The target is a putative DNA binding protein from Enterobacterales: MNPERLKSARKTAKLSQEKLGVMAGIDEATARSRVSQYEKGFHTPSFELVKKFAMILNVPECYFYIVDDVFAAAVLQMYYTHQVPFLQHPDYEKLKQAEKLVDQLQKLIVELTNNSLR

The starting nanobody, numbered sequentially along its chain, is: QVQLVESGGGLVQAGGSLKVSCAASGRTFGTGLMAWFRQAPGKEREFVSGIFYDGDAVYADSVKGRFTISRDNTKNTVSLQMDSLKPEDTAVYYCAAFRPPNPGFSPYDPTVYWGQGTQVTVSS

Here is the predicted structure of the unmutated complex.
Amino acid sequence: MNPERLKSARKTAKLSQEKLGVMAGIDEATARSRVSQYEKGFHTPSFELVKKFAMILNVPECYFYIVDDVFAAAVLQMYYTHQVPFLQHPDYEKLKQAEKLVDQLQKLIVELTNNSLR
Amino acid sequence: QVQLVESGGGLVQAGGSLKVSCAASGRTFGTGLMAWFRQAPGKEREFVSGIFYDGDAVYADSVKGRFTISRDNTKNTVSLQMDSLKPEDTAVYYCAAFRPPNPGFSPYDPTVYWGQGTQVTVSS
């Protein structure tokens, strides 16, 4: 695990090391020291604990394993926007448009059907 | 949008029990963390208990052994059973639902959705 990713994500979430640890199920008496050791790279958290950190801090688990800062930032941007560059293909956008139009048409059909039942 | 509605708060004698519940309207948080926080007058909001999507539960030390969190993903609800209540448990209890890490949420959605709170008062 990249310790700087954990520290950065925790600070962005505005959580203390103790609060993060307790929320992740670390015993309160050791929560601060254990999270500090993970952020310093002295110990590596288990994958189960990494999954809980990711959920609490709202980052993908893979973020914690990326060395390159530019790539890590790109992964976060993709995660938060739900956009994969490959899926920016024109057919993807057309599919999203078509789904929106289907929803609009379904609402109109219900409206017209209700009027005709009078 | 998503709304969280707490219920089940009230006044109870010390040593008594109370159950608070939270229902999410609209979208399901089946893969997200759901949690309870509380805030006493003049104090910071503090973590009480949380339950992960796999059913794994965590508790603050001050409530371990007395409180039990559970979730019903089919009803999109989370509950907190509070036993052996103490005057120190008096607070407004807030339900929190964390935005899941998977698709279906926008980057403009809140990271954490909060309820309006329910008052729990424990008299001595």

All structures and outcomes here are computed, not measured, and real binding may differ.

Could you assess whether P101->I + F105->V + S106->W makes this a better or a worse binder?

Prediction: A better binder, so all three swaps carry forward. In CDR3, I101 gives up proline's packing on target Y79, V105 rests against target H82 instead of forming a backbone hydrogen bond, and W106 only grazes H82. The pose shifts, and binder R99 gains a salt bridge to target E61, so the benefit may be indirect.

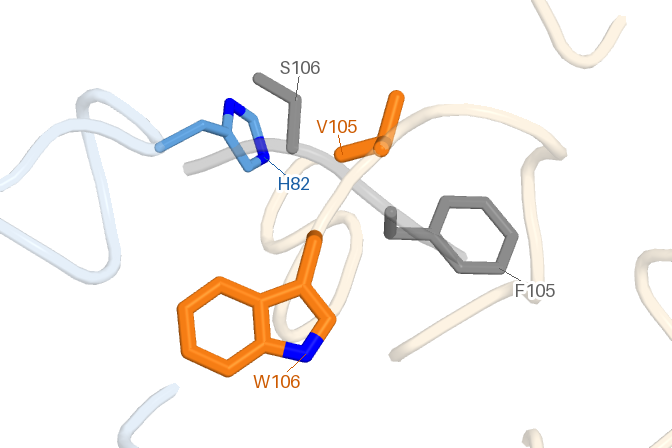
S106->W and F105->V near target H82, the old binder overlaid on the new pose, with old side chains gray, new ones orange and target residues blue. Throughout, dashed lines are the polar contacts of just the one model drawn; the description keeps to bonds found in a majority of the models.

Could you say whether T31->S + Y53->F + Y59->K is favourable for binding?

Prediction: Neutral, and the running best stays. Binder positions 31 and 59 skim target M55 and V22, respectively, before and after. In CDR2, F53 loses tyrosine's packing on target M55, which suggests that contact is dispensable.

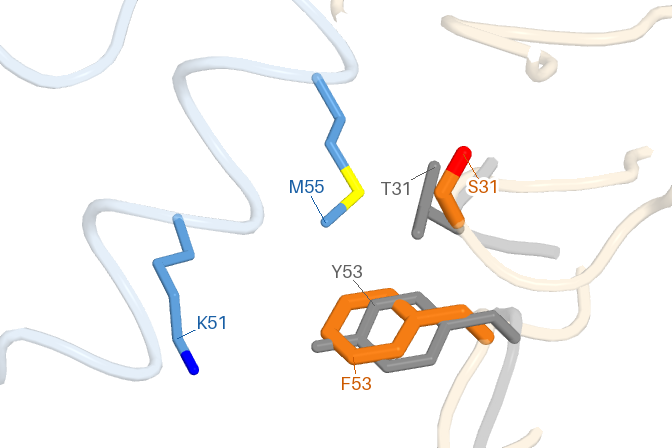
Y53->F and T31->S beside target K51 and M55.

Does F98->Y + G104->R give better predicted affinity than the running best has?

Prediction: Yes, better affinity, and both CDR3 swaps are kept. Y98 retains the ring's contact with target I56 and adds M55. R104 forms a salt bridge with target E99, where glycine had no lasting contact. Either could account for the gain.

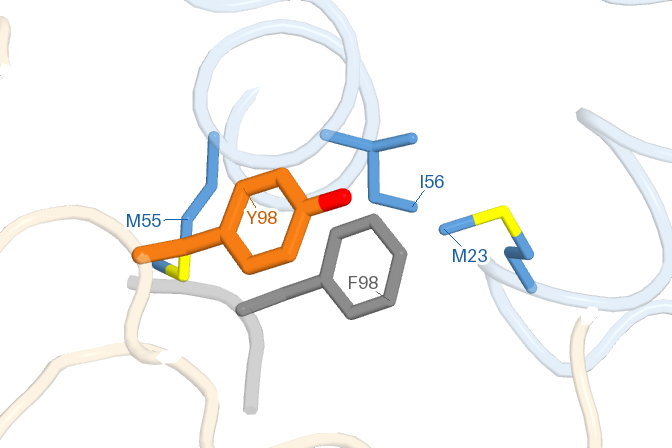
F98->Y with target M23, M55 and I56.

In your opinion, does L33->F + V58->T push the modelled affinity up or down?

Prediction: Up, making this variant the running best. In CDR1, F33 lies against target I56, whereas leucine met M55. In CDR2, T58 keeps valine's contact with target G25, packs against M23 and hydrogen-bonds to its backbone. Threonine offers a hydroxyl at much the same size, which plausibly suits exposed backbone, though neither swap is tested alone.

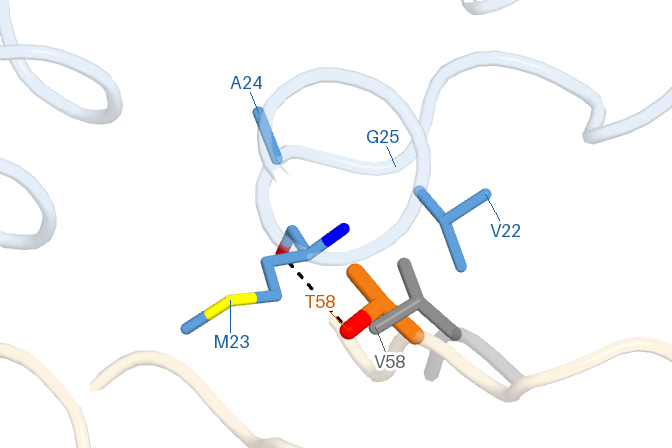
V58->T beside target V22, M23, A24 and G25.

Can I order R99->F + P110->D without worrying about losing binding?

Prediction: No, binding likely drops sharply. Binder R99 pairs with target E61, hydrogen-bonds to Y79 and the V59 backbone, and leans on M55. Phenylalanine cannot supply those polar bonds and merely brushes target N58. D110 also loses proline's contacts with target N58, Y79, Y80 and H82, and the pose moves.

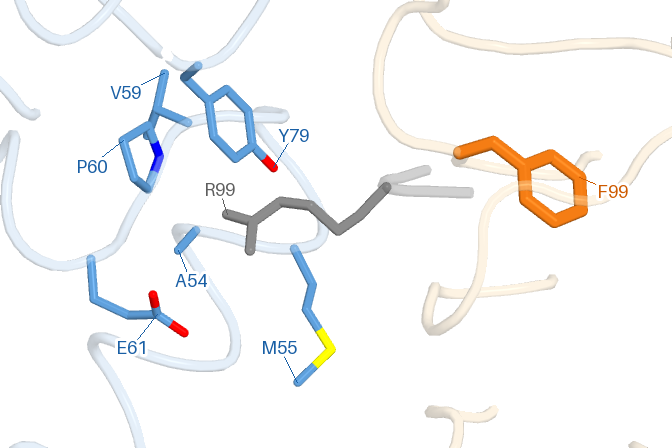
R99->F among target M55, V59, E61 and Y79.

Would P100->D + P103->F + P107->R turn the running best into a better or a worse binder?

Prediction: A far worse binder. These CDR3 prolines have little or no contact with the target. R107 gains a salt bridge to target D103, but binder W106 comes away from target L87. Proline restricts the backbone, so replacing three may unsettle the loop.

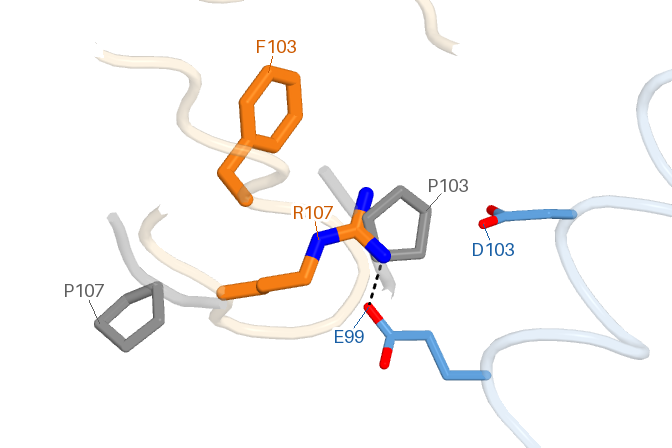
P107->R and P103->F with target E99 and D103, the old binder overlaid on the new pose.

Is T58->V + V105->T + W106->D a favourable change for binding?

Prediction: No, strongly unfavourable. The variant cannot be placed reliably, so its contacts are unknown. It removes the hydroxyl at binder position 58 and puts polar groups where V105 met target H82 and W106 met target L87, Q88 and H89. Earlier designs tolerate V58, which casts suspicion on the CDR3 swaps.

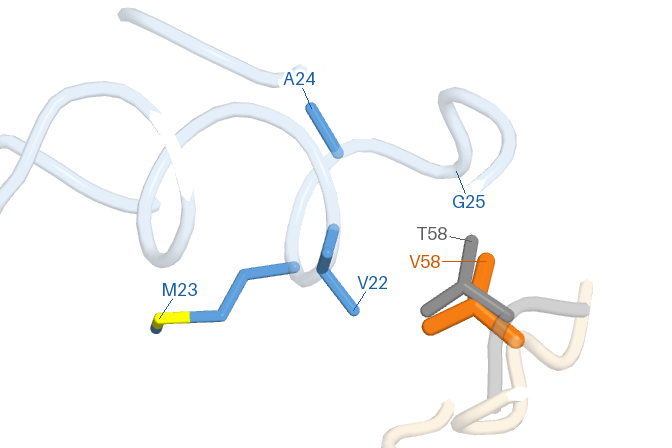
T58->V beside target V22 through G25.

Does P100->D + P107->R improve on the predicted affinity of the running best?

Prediction: No, poorer affinity. Binder position 100 stays out of contact, and position 107 trades a glancing touch on target V84 for one on H82. The contacts explain little, though lost loop stiffness is again possible.

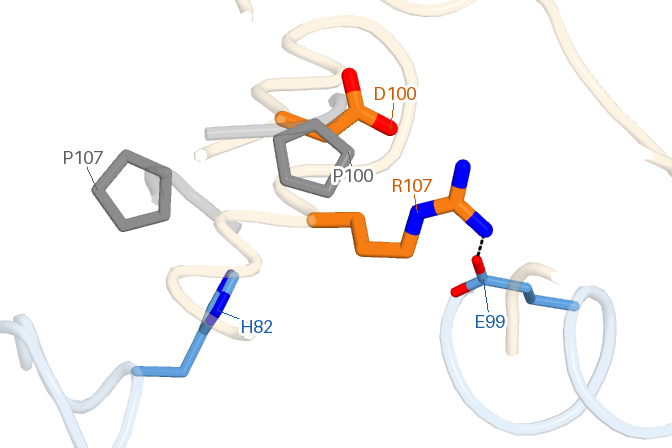
P107->R and P100->D with target H82 and E99, the old binder overlaid on the new pose.

Which way does F33->L + R99->N + I101->T move the computed affinity?

Prediction: Down, by a lot. L33 only grazes target M23 and I56, losing the ring's packing. N99 reaches target N58 and the M55 backbone but, being short and neutral, forfeits the salt bridge to E61. Binder position 101 remains unengaged. Both variants replacing R99 fare badly, suggesting it matters in this pose, although neither isolates it.

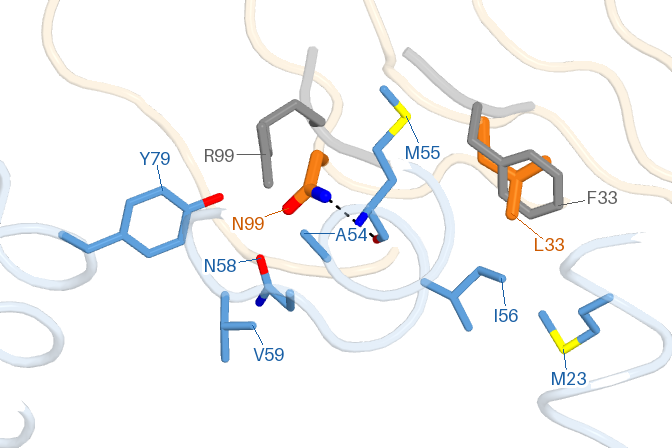
R99->N and F33->L with target M23, M55, I56 and N58.

Can I order P100->D + P103->F and expect binding to hold?

Prediction: No, binding likely drops. Neither new side chain settles against the target, and binder P103's faint contact with target Y92 disappears. So small a loss hardly explains the result.

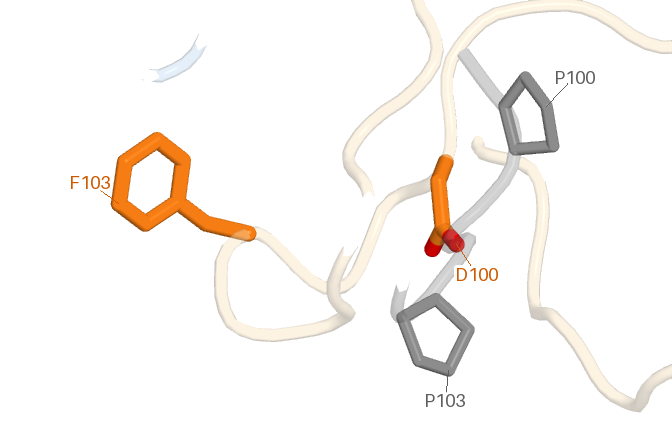
P103->F and P100->D, the old binder overlaid on the new pose, with no target residue near enough to draw.

Could you judge whether F52->N + W106->Y yields a better or a worse binder?

Prediction: A much worse binder, with no dependable pose. In the running best, F52 in CDR2 covers target K52 and M55, while W106 lies along target L87, Q88 and H89. Both swaps reduce nonpolar surface, a plausible cause.

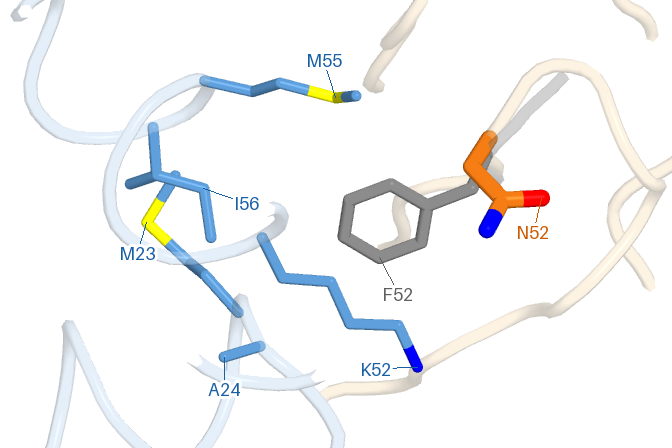
F52->N near target K52, M55 and I56, the variant overlaid on the earlier pose.

Would you call F52->Q + I101->S + Y108->R favourable for binding?

Prediction: No, highly unfavourable, and the placement is too uncertain to read contacts from. The swaps remove binder F52's ring from target K52 and M55, and binder Y108's from target Y79, while I101 had no stable partner. This fits a need for an aromatic at binder position 52 without proving it.

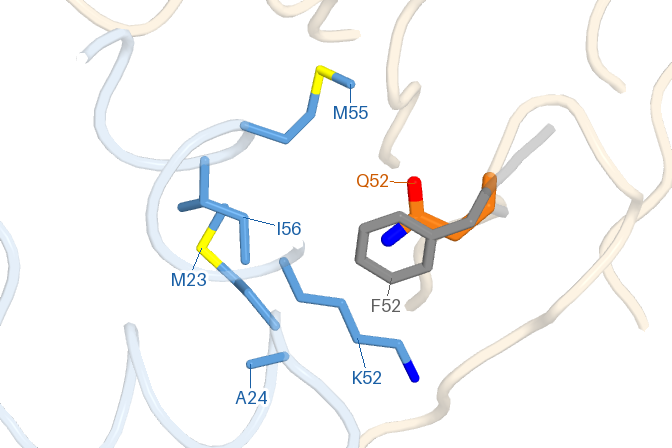
F52->Q with target M23, A24, K52, M55 and I56.

Does T58->W + W106->Y give better modelled affinity than the running best has?

Prediction: No, far poorer affinity, and no trustworthy pose emerges. Tryptophan may be too bulky where binder T58 fits against target M23 and G25. Tyrosine may also fail to replace binder W106 along target L87 to H89, and the two effects cannot be separated.

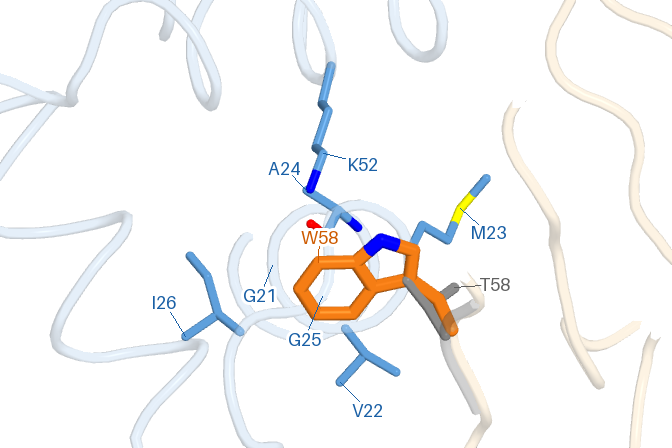
T58->W near target V22, M23 and G25, the variant overlaid on the earlier pose.

Would you expect T31->I + P100->D + P103->F to push affinity up or down?

Prediction: Up, and this variant becomes the running best. The pose shifts: D100 now touches target M55, and binder I101 settles onto target V59, P60 and Y79, while binder R99 lets go of target M55, V59 and E61. Neither I31 nor F103 holds a steady contact. The two CDR3 swaps were harmful by themselves, so T31->I in CDR1 makes the difference in their company, though the contacts do not show how.

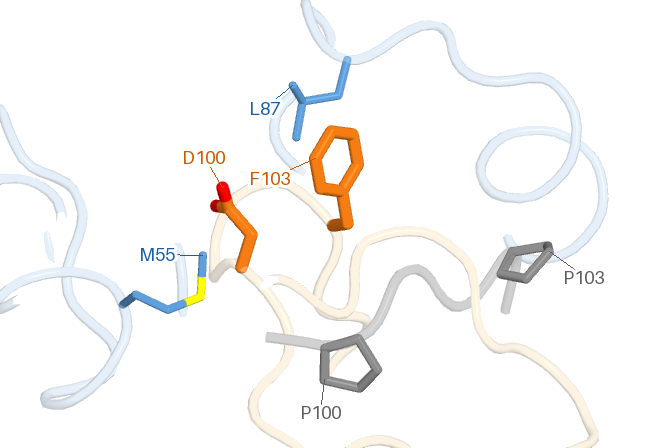
P103->F and P100->D with target M55 and L87, the old binder overlaid on the new pose.

Can I order I101->P + F103->P + V105->L without risking binding?

Prediction: No, binding likely falls. Binder I101 sits against target V59, P60, Y79 and Y80, whereas P101 meets target A54 and M55 in a shifted pose. P103 picks up target L87, and position 105 stays unengaged. Binder N102 and W106 lose target Y79 and Y80, respectively, so leaving that patch may be the cost. The salt bridge from binder K64 to target D27 also goes.

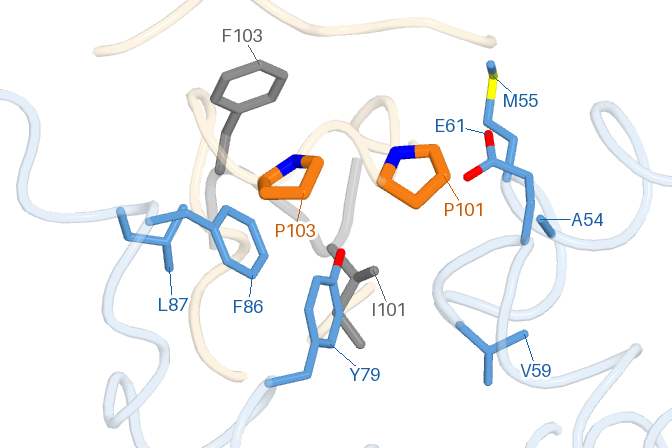
I101->P and F103->P with target A54, M55, V59, Y79 and L87.

The overall best is the variant that adds T31->I + P100->D + P103->F to the swaps kept earlier. It is predicted to bind far better than the start, with a confidently modelled interface: QVQLVESGGGLVQAGGSLKVSCAASGRTFGIGFMAWFRQAPGKEREFVSGIFYDGDATYADSVKGRFTISRDNTKNTVSLQMDSLKPEDTAVYYCAAYRDINFRVWPYDPTVYWGQGTQVTVSS

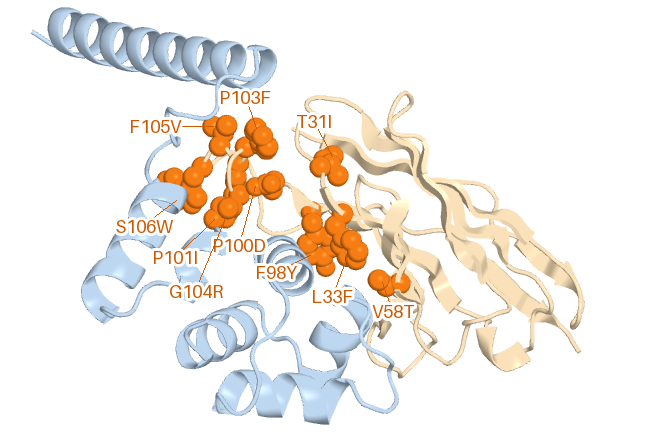
The whole final complex, target pale blue and binder pale orange, with side chains that differ from the start as orange spheres.

The predictions favour aromatic cover for the target's nonpolar helical surface: binder F37 and F47 around target V22 and M23, and binder F33, F52 and Y98 around target M55 and I56. They favour a small hydrogen-bonding side chain, threonine, at binder position 58 beside the target M23 backbone. In the final pose, the target's V59, P60, Y79 and Y80 patch takes aliphatic I101, polar N102 and aromatic W106 from the binder, while binder D56 and K64 supply opposite charges to target K52 and D27.

With the caution that swaps come in groups, the predictions disfavour polar replacements for binder F52, bulk at position 58, smaller residues at 106, and replacing R99 while it pairs with target E61. CDR3 proline swaps depend on context and are best judged together with the pose they produce.